An antibody Fv against the energy transducer TonB

The target is the energy transducer TonB from an unclassified Hyphomonas, possibly just one domain: MGERLAQAIRPPVASYPRSMASKGLEGTCDVHFSLSTRGLPYDVTANCSHAGFEKEAVRAVSRAEFLPEIRQGVPVESHNYVYPMEFRLQ

The starting antibody, numbered sequentially along each chain: VH: EVQLVESGPALVKPTQTLTLTCSFSGFSLSSSTVWVSWIRQPPGKALEWLALIYRFKGKDYITYSSSLKTRLTISKDTSKSQVVLTMTNMDPVDTATYYCARLLRDSSSAGYGFDLWGRGTLVTVSS VL: QPVLTQPPSASGTPGQRVTISCSGSSSNFEYLRVSWYQQVPGTAPKLLIYGNNKRPSGVPDRFSGSKSATSASLAISGLQSEDEADYYCAASDSFNITIWVFGGGTKLTVL

Here is the predicted structure of the unmutated complex.
């Protein structure tokens, strides 16, 4: 077994931003990131339906942990991940 | 009004490189909410996802099926509203109908589906 | 990449309800968002269901989707002869929506 795709250990967990919740605003984010050879997210940026979700979306993905991708038995960097995130009230 | 049309050769020989073009009307390839994918279907067999391209903050991002990654290249021709797929070293098992499809990323709800498909183009790889 | 498994065939009689299942081999299946496609032979696939259970405009409400932690289902109520087609589930990877997979398809026969 010399190959493995990256796998989440601690998936992203987002908190609803208080300012967005108090305004009754919902939205989505596509969060772009890369994974290091240790499976840690980097170059994290968010494309959100509302800018008010961007900071929390970036924070949640940045704190996630993965097992890194393995190629020929060796951990490698991997790129072009997009994690979809939703912010729904109720 | 919104359309995708595939074009390319109907017949290729083994080892040749296939080039397919997906032409668009009615929406912009520069939008971060419009993602384009290629999907194929061998005669009588299942759909197989091949590749996806999208634009985000002025840069094009690309993913490929892991099993075909070394044979595929996807790109945009922004001047002609086209997405192009190239597949090297064609083999008779690659005979299939090739589709391009849109994946719409709508801000009001996460659209997780290919909501618009071209009619497909049959590519036969002769022996 | 995840693998989506569908029964190769299903059948029903007009007016009845049929379900078509889609299951994944991955423990991450509960996080997937499943979409469903109808393909009449000789035509391109058509989106029936996205986001597990949402129906795009123009799709009759007799098509519905549902999902559990381990499987997804397409239900067709009030079965009609024109529903005879191939049906595919699809999903993105759990943590990368840019990577997709289709199930093997289910051939629905209306008896």
């Amino acid at each position: 077994m010399g190959e493995r795709l990256a796998q989440a250990i601690r998936p992203p967990v987002a908190s609803y931003p208080r300012s967005m919740a108090s305004k009754g605003l919902e939205g989505t984010c596509d969060v772009h990131f890369s994974l290091s050879t240790r499976g840690l997210p980097y170059d994290v940026t968010a494309n959100c339906s509302h800018a008010g979700f961007e900071k929390e979306a970036v924070r949640a993905v940045s704190r996630a942990e993965f097992l890194p991708e393995i190629r020929q038995g060796v951990p490698v960097e991997s790129h072009n991940y997009v994690y979809p995130m939703e912010f729904r009230l109720q | 009004e919104v359309q995708l049309v595939e074009s390319g050769p109907a017949l290729v020989k083994p080892t040749q490189t296939l080039t397919l073009t997906c032409s668009f009307s009615g929406f912009s390839l520069s939008s971060s909410t419009v993602w384009v994918s290629w999907i194929r279907q061998p005669p009588g067999k299942a759909l197989e996802w091949l590749a996806l391209i999208y634009r985000f903050k002025g840069k094009d991002y690309i993913t490929y099926s892991s099993s075909l990654k070394t044979r595929l290249t996807i790109s945009k021709d922004t001047s002609k509203s086209q997405v192009v797929l190239t597949m090297t070293n064609m083999d008779p098992v690659d005979t299939a109908t090739y589709y391009c499809a849109r994946l719409l990323r709508d801000s009001s709800s996460a659209g997780y589906g290919f909501d618009l498909w071209g009619r497909g183009t049959l590519v036969t790889v002769s022996s | 990449q995840p693998v989506l498994t569908q029964p190769p065939s299903a059948s029903g009689t007009p007016g009845q309800r049929v379900t078509i299942s889609c299951s994944g081999s991955s423990s991450n299946f509960e996080y997937l968002r499943v979409s469903w496609y109808q393909q009449v032979p000789g035509t391109a696939p058509k989106l029936l269901i996205y986001g597990n259970n949402k129906r795009p405009s123009g799709v009759p409400d007799r098509f519905s989707g549902s999902k559990s932690a381990t499987s997804a289902s397409l239900a067709i109520s009030g079965l009609q002869s024109e529903d005879e087609a191939d049906y595919y589930c699809a999903a993105s990877d759990s943590f990368n929506i840019t990577i997709w997979v289709f199930g093997g398809g289910t051939k629905l026969t209306v008896l």

Nothing here is measured in a lab; every structure and every effect is a computer prediction.

Round 1. We try valine in place of heavy Tyr54 and tyrosine in place of heavy Arg105. Tyr54 lies against the target's His32 and Val82, hydrogen-bonding to the histidine, while Arg105 forms a salt bridge with its Asp30. When introduced, these mutations are predicted to impair binding severely. No reliable complex emerges, perhaps because both ring packing and charge pairing are lost. Our baseline, which changes only when beaten, remains the starting antibody.

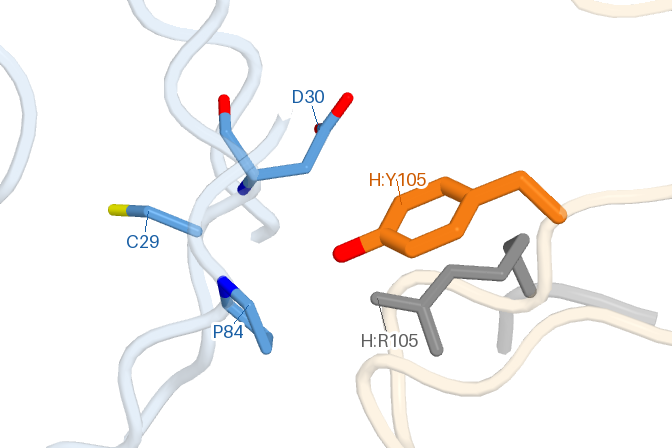
Tyrosine in place of heavy Arg105 near the target's Cys29, Asp30 and Pro84, with the old side chain gray, the new orange and the target blue. Throughout, dashed lines are the polar contacts of just the one model drawn; the description keeps to bonds found in a majority of the models.

Round 2. Aspartate goes in place of heavy Ser108, whose backbone hydrogen-bonds to the target's Arg88, and histidine in place of light Thr98, which rests on its Val82. This presumably makes the binder far inferior to the baseline in the model. Those contacts survive, but light Asn96 loses its hydrogen bonds to the target backbone at Asn80 and Val82. The bulkier histidine may be disturbing its loop.

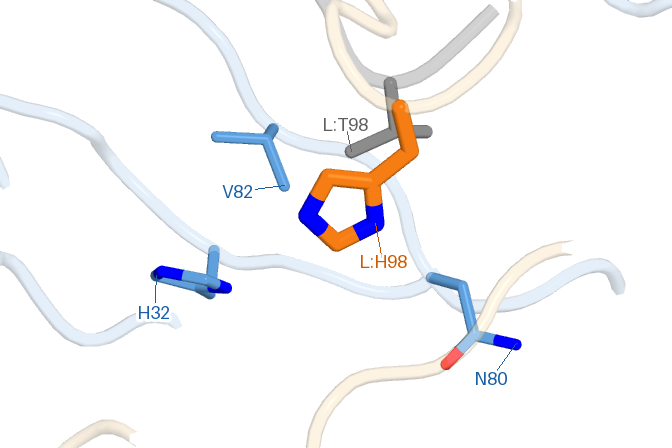
Histidine in place of light Thr98, with the target's His32, Asn80 and Val82.

Round 3. We put glutamine in place of heavy Tyr54, leucine in place of heavy Arg105, and isoleucine in place of heavy Ser107. The first two hold the target's His32, Val82 and Asp30; the serine grazes Thr28 and Ser49. Carrying these mutations, the antibody is expected to bind much more weakly. It finds no dependable position, again plausibly for want of the ring and the charge.

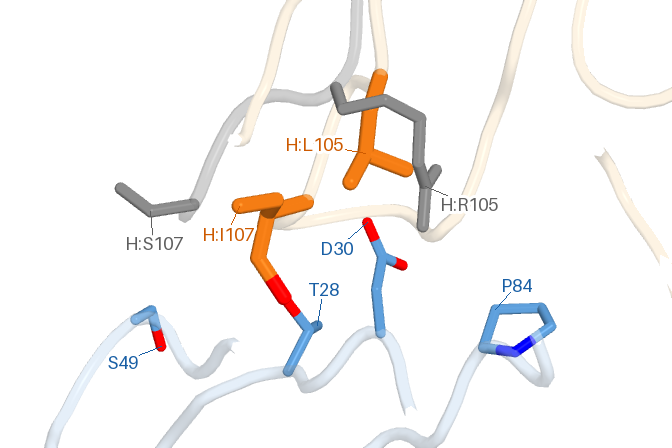
Leucine and isoleucine in place of heavy Arg105 and Ser107, with the target's Thr28, Asp30, Ser49 and Pro84.

Round 4. Leucine goes in place of both heavy Arg105, partner of the target's Asp30, and light Ile97, which covers its Val82 and Pro84 and hydrogen-bonds to Val82, backbone to backbone. The modelled target is engaged far worse than by the baseline. The antibody shifts, Leu105 only brushes Asp30, and Leu97 keeps the packing without the backbone bond. Hydrophobic contact apparently cannot replace these polar links.

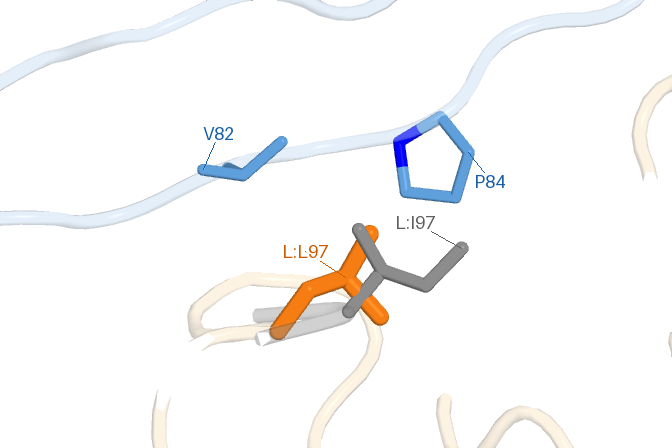
Leucine in place of light Ile97, with the target's Val82 and Pro84.

Round 5. Now take arginine in place of heavy Tyr54, glycine in place of heavy Tyr61, and alanine in place of light Phe95. On the target, Tyr54 covers His32 and Val82, Tyr61 skims Asn80, and Phe95 nestles among Ala8, Pro11, Pro12, Phe66 and Tyr83. Per the model, recognition is greatly impaired. Arg54 still hydrogen-bonds to His32, but neither it nor Ala95 packs properly, suggesting that nonpolar bulk matters.

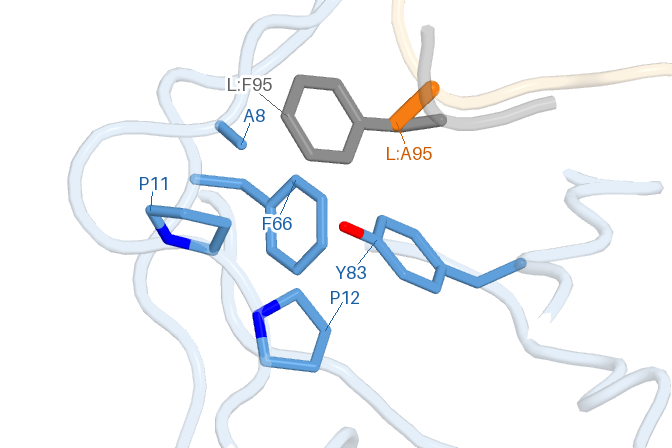
Alanine in place of light Phe95, with the target's Ala8, Pro11, Pro12, Phe66 and Tyr83.

Round 6. We try leucine in place of heavy Phe56, lysine in place of heavy Ser107, and glutamine in place of light Asn96. On the target, Phe56 leans on His32 and Asn47, Ser107 grazes Thr28, and Asn96 touches Tyr81 and bonds to the Asn80 and Val82 backbone. The computed result is weaker binding. Leu56 keeps its partners and Lys107 meets Thr28, but the antibody moves and Gln96 loses the backbone bonds, perhaps by being too long.

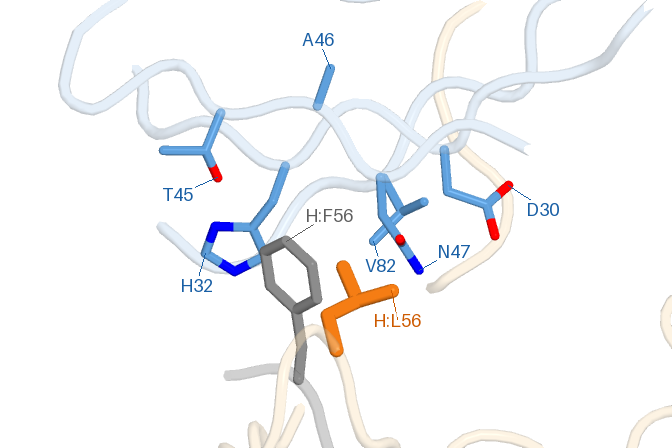
Leucine in place of heavy Phe56, with target residues including His32 and Asn47.

Round 7. In the heavy chain, we put valine in place of Ser32, aspartate in place of Tyr61, and threonine in place of Ser109. Ser32 hydrogen-bonds to the target's Asn47; the others lightly touch its Asn80, Thr28 and Arg88. These mutations are predicted to impair binding sharply. Valine, lacking a hydroxyl, loses Asn47, though that alone may not explain so large a drop.

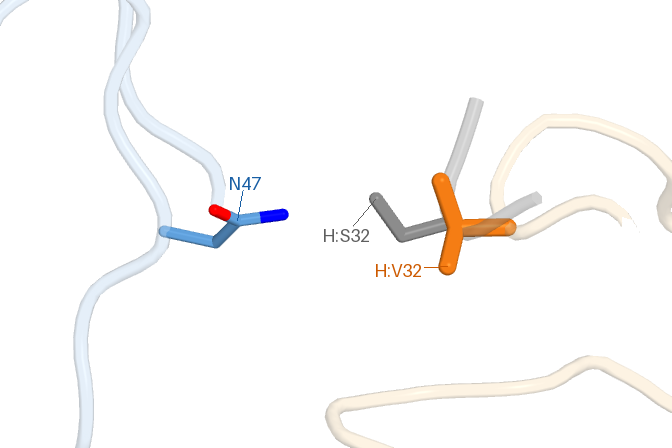
Valine in place of heavy Ser32, with the target's Asn47.

Round 8. Tyrosine goes in place of heavy Phe56, and tryptophan in place of both heavy Ser108 and Tyr112. These positions contact the target's His32 and Asn47, Arg88, and Pro84, respectively. In predicted binding, the variant is on par with the baseline, which we keep. Tyr56 adds a hydrogen bond to Thr45 and Trp112 reaches Glu86, possibly offsetting the lost Arg88 contact and heavy Tyr54's lost bond to His32.

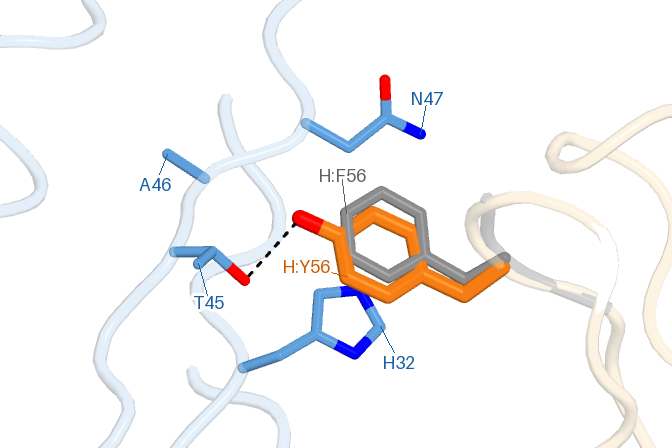
Tyrosine in place of heavy Phe56, with the target's His32, Thr45, Ala46 and Asn47.

Round 9. We try phenylalanine in place of heavy Tyr112, which rests on the target's Pro84; valine in place of light Phe95, in the hydrophobic patch; and phenylalanine in place of light Asn96, which bonds to the target backbone. The modelled antibody is probably a weaker binder. Phe112 loses contact and Val95 holds only Tyr83. Phe96 spreads across Ala6, Phe33, Phe66 and Tyr81, but apparently cannot compensate, and its side chain cannot make asparagine's bonds.

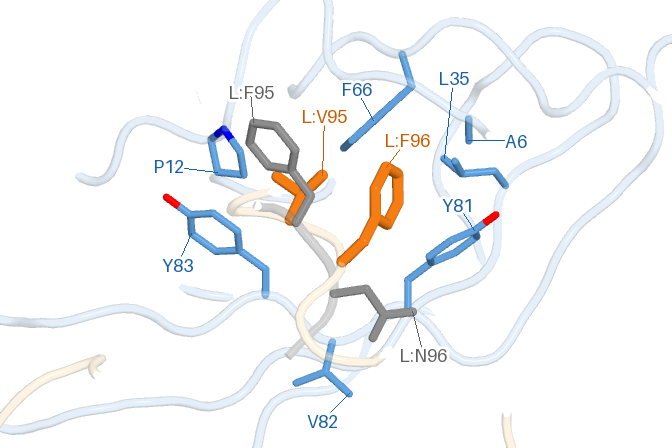
Valine and phenylalanine in place of light Phe95 and Asn96, with target residues including Phe66, Tyr81 and Tyr83.

Round 10. Glutamine goes in place of heavy Lys57, which has no stable contact, and threonine in place of heavy Ser107, which grazes the target's Thr28 and Ser49. The target is predicted to be engaged about as well as before, so the baseline stands. Thr107 gains a backbone hydrogen bond to Thr28 and Gln57 stays free. These peripheral positions seem tolerant.

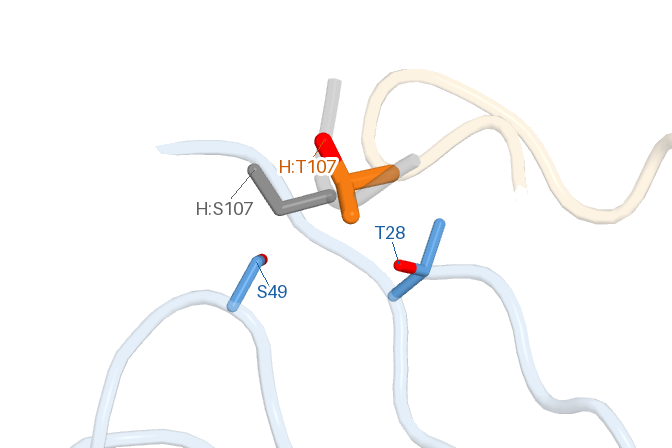
Threonine in place of heavy Ser107, with the target's Thr28 and Ser49.

Round 11. Next come tyrosine in place of heavy Arg105, paired with the target's Asp30, and glycine in place of light Phe95, set against its Phe66 and Tyr83. Per the model, recognition suffers badly. No credible complex forms, likely because both chains give up an anchor.

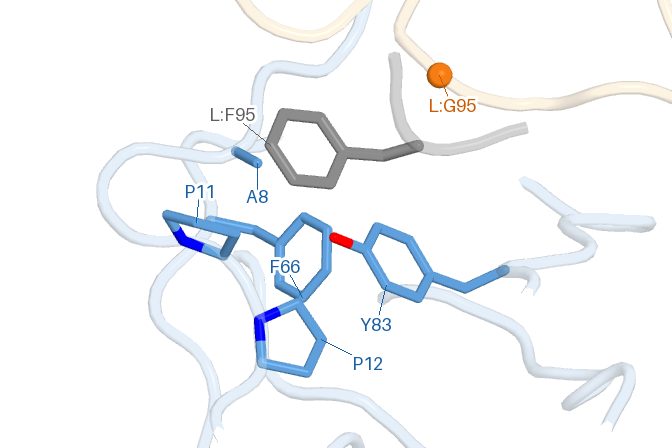
Glycine in place of light Phe95, with the target's Ala8, Pro11, Pro12, Phe66 and Tyr83.

Round 12. We put valine in place of heavy Tyr112, on the target's Pro84, and methionine in place of light Ile97, on its Val82 and Pro84. Computed binding is weaker. Met97 preserves the packing and backbone bond and even reaches Asp30, while Val112 loses contact, making the missing ring the likelier cause.

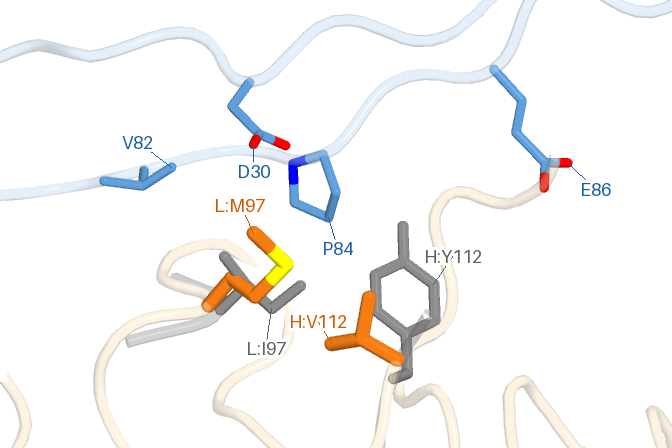
Methionine in place of light Ile97 and valine in place of heavy Tyr112, with the target's Asp30, Val82, Pro84 and Glu86.

Round 13. Lysine goes in place of heavy Tyr54 and leucine in place of light Ile97, both of which press on the target's Val82. Together they are predicted to impair binding heavily. The complex cannot be placed with confidence; a flexible, charged lysine is probably a poor stand-in for a ring beside valine.

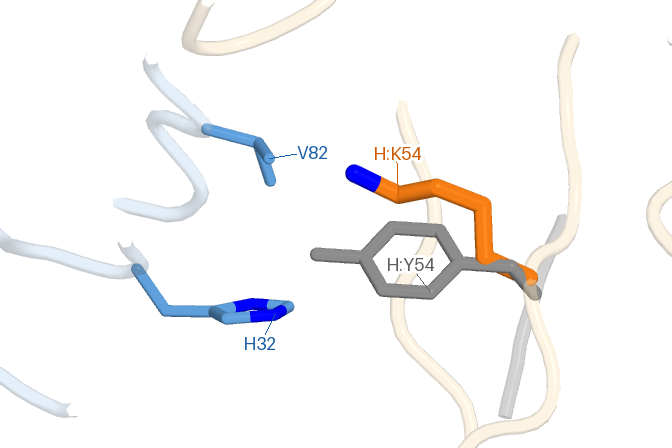
Lysine in place of heavy Tyr54, laid onto the baseline's pose, with the target's His32 and Val82.

Round 14. We try leucine in place of heavy Asp106, which brushes the target's Thr28, and proline in place of light Asp93, which makes no lasting contact. In predicted binding, the variant is superior, and it becomes the baseline. Neither new residue holds the target. Heavy Tyr54 gains Asn80 and heavy Phe56 gains Asp30, while light Phe95 releases Pro11 and light Asn96 releases Asn80. The benefit seems indirect, perhaps from loop shape or reduced negative charge.

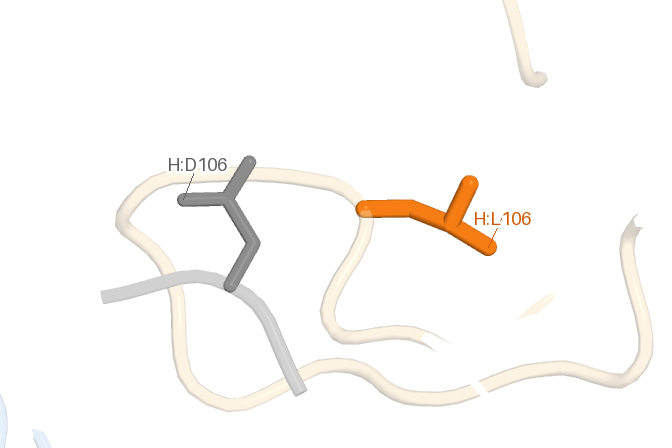
Leucine in place of heavy Asp106, with the old binder laid onto the new pose and no target residue close enough to draw.

Round 15. Tyrosine goes in place of heavy Trp35, which rests on the target's Val82, and isoleucine in place of light Asn96, which touches Tyr81 and bonds to the Val82 backbone. The antibody is expected to bind more weakly than the new baseline. Tyr35 merely skims Asp30 and Val82. Ile96 fits against Phe33, Tyr81 and Val82, but again packing seems a poor trade for the hydrogen bond.

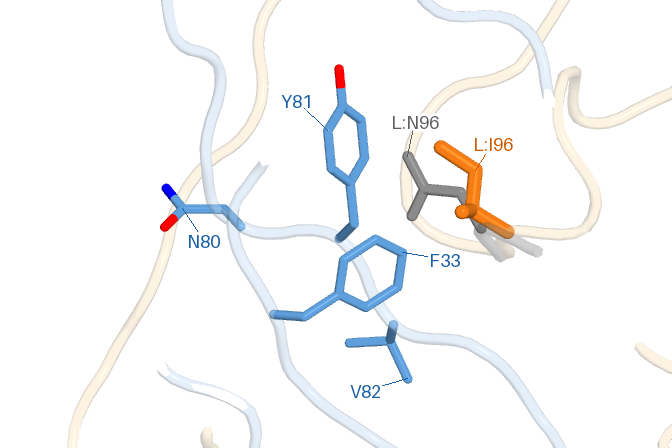
Isoleucine in place of light Asn96, with the target's Phe33, Asn80, Tyr81 and Val82.

Round 16. We put serine in place of heavy Ala110, leucine in place of light Phe95, and valine in place of light Ile97. On the target, Ala110 touches Pro84 and Met85; Phe95 now meets Gln7, Ala8, Phe66, Tyr81 and Tyr83; and Ile97 holds Val82 and Pro84. The modelled target is engaged far worse. Leu95 remains well packed and takes over the Val82 backbone bond from position 97, but Ser110 loses Met85 and heavy Tyr54 loses Asn80 and Val82. The interface may be subtly misaligned.

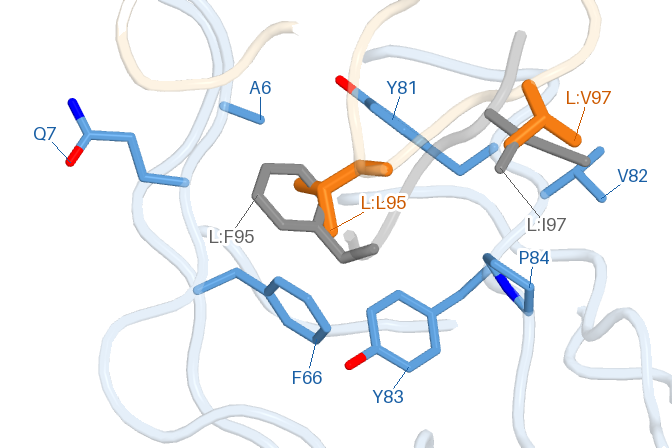
Leucine and valine in place of light Phe95 and Ile97, with target residues including Phe66, Val82 and Tyr83.

Round 17. In the heavy chain, we try asparagine in place of Thr33, tyrosine in place of Trp35, and glycine in place of Ser107. Only Trp35 has a steady contact, with the target's Val82. Per the model, recognition is probably enhanced, and we keep all three. Asn33 grazes Asn47 and Tyr35 skims Asp30 and Val82, while heavy Ala110 gains Glu86 and heavy Tyr112 settles on Pro84. Glycine may let that loop relax, though no mutation can be credited alone. Tyr35's presence here points toward Ile96 as the problem in round 15.

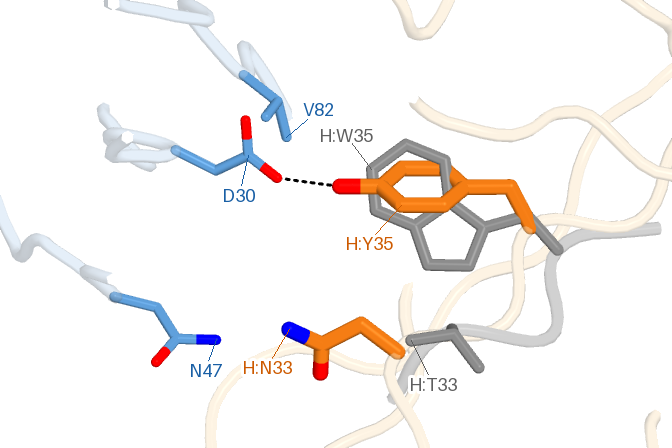
Tyrosine and asparagine in place of heavy Trp35 and Thr33, with the target's Asp30, Asn47 and Val82.

The best design combines rounds 14 and 17 and is predicted to bind better than the start, with a confidently modelled interface: VH: EVQLVESGPALVKPTQTLTLTCSFSGFSLSSSNVYVSWIRQPPGKALEWLALIYRFKGKDYITYSSSLKTRLTISKDTSKSQVVLTMTNMDPVDTATYYCARLLRLGSSAGYGFDLWGRGTLVTVSS VL: QPVLTQPPSASGTPGQRVTISCSGSSSNFEYLRVSWYQQVPGTAPKLLIYGNNKRPSGVPDRFSGSKSATSASLAISGLQSEDEADYYCAASPSFNITIWVFGGGTKLTVL

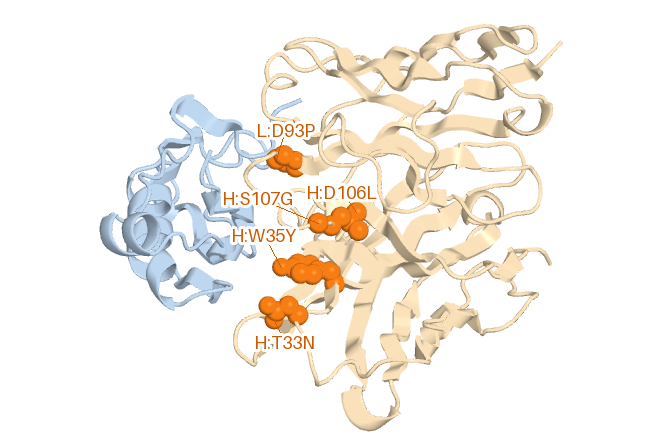
The final complex, with the target pale blue, the binder pale orange and the mutated side chains as orange spheres.

So what does this target want? Mutations always came in groups, so we are inferring from patterns. The predictions favor a positive arginine at heavy 105 against the target's Asp30, and a tyrosine at heavy 54 over its His32 and Val82. They favor phenylalanine at light 95, in the patch around the target's Phe66 and Tyr83, followed by light Asn96 and Ile97 hydrogen-bonding to the Val82 backbone. Aromatic side chains suit heavy 56, and tyrosine or tryptophan suits heavy 112, beside the target's Pro84.

The predictions argue against neutralizing heavy 105, removing the anchoring rings, or trading backbone hydrogen bonds for extra hydrophobic contact. The modelled gains come from leaving those anchors in place and changing nearby loop residues, most of which hardly touch the target.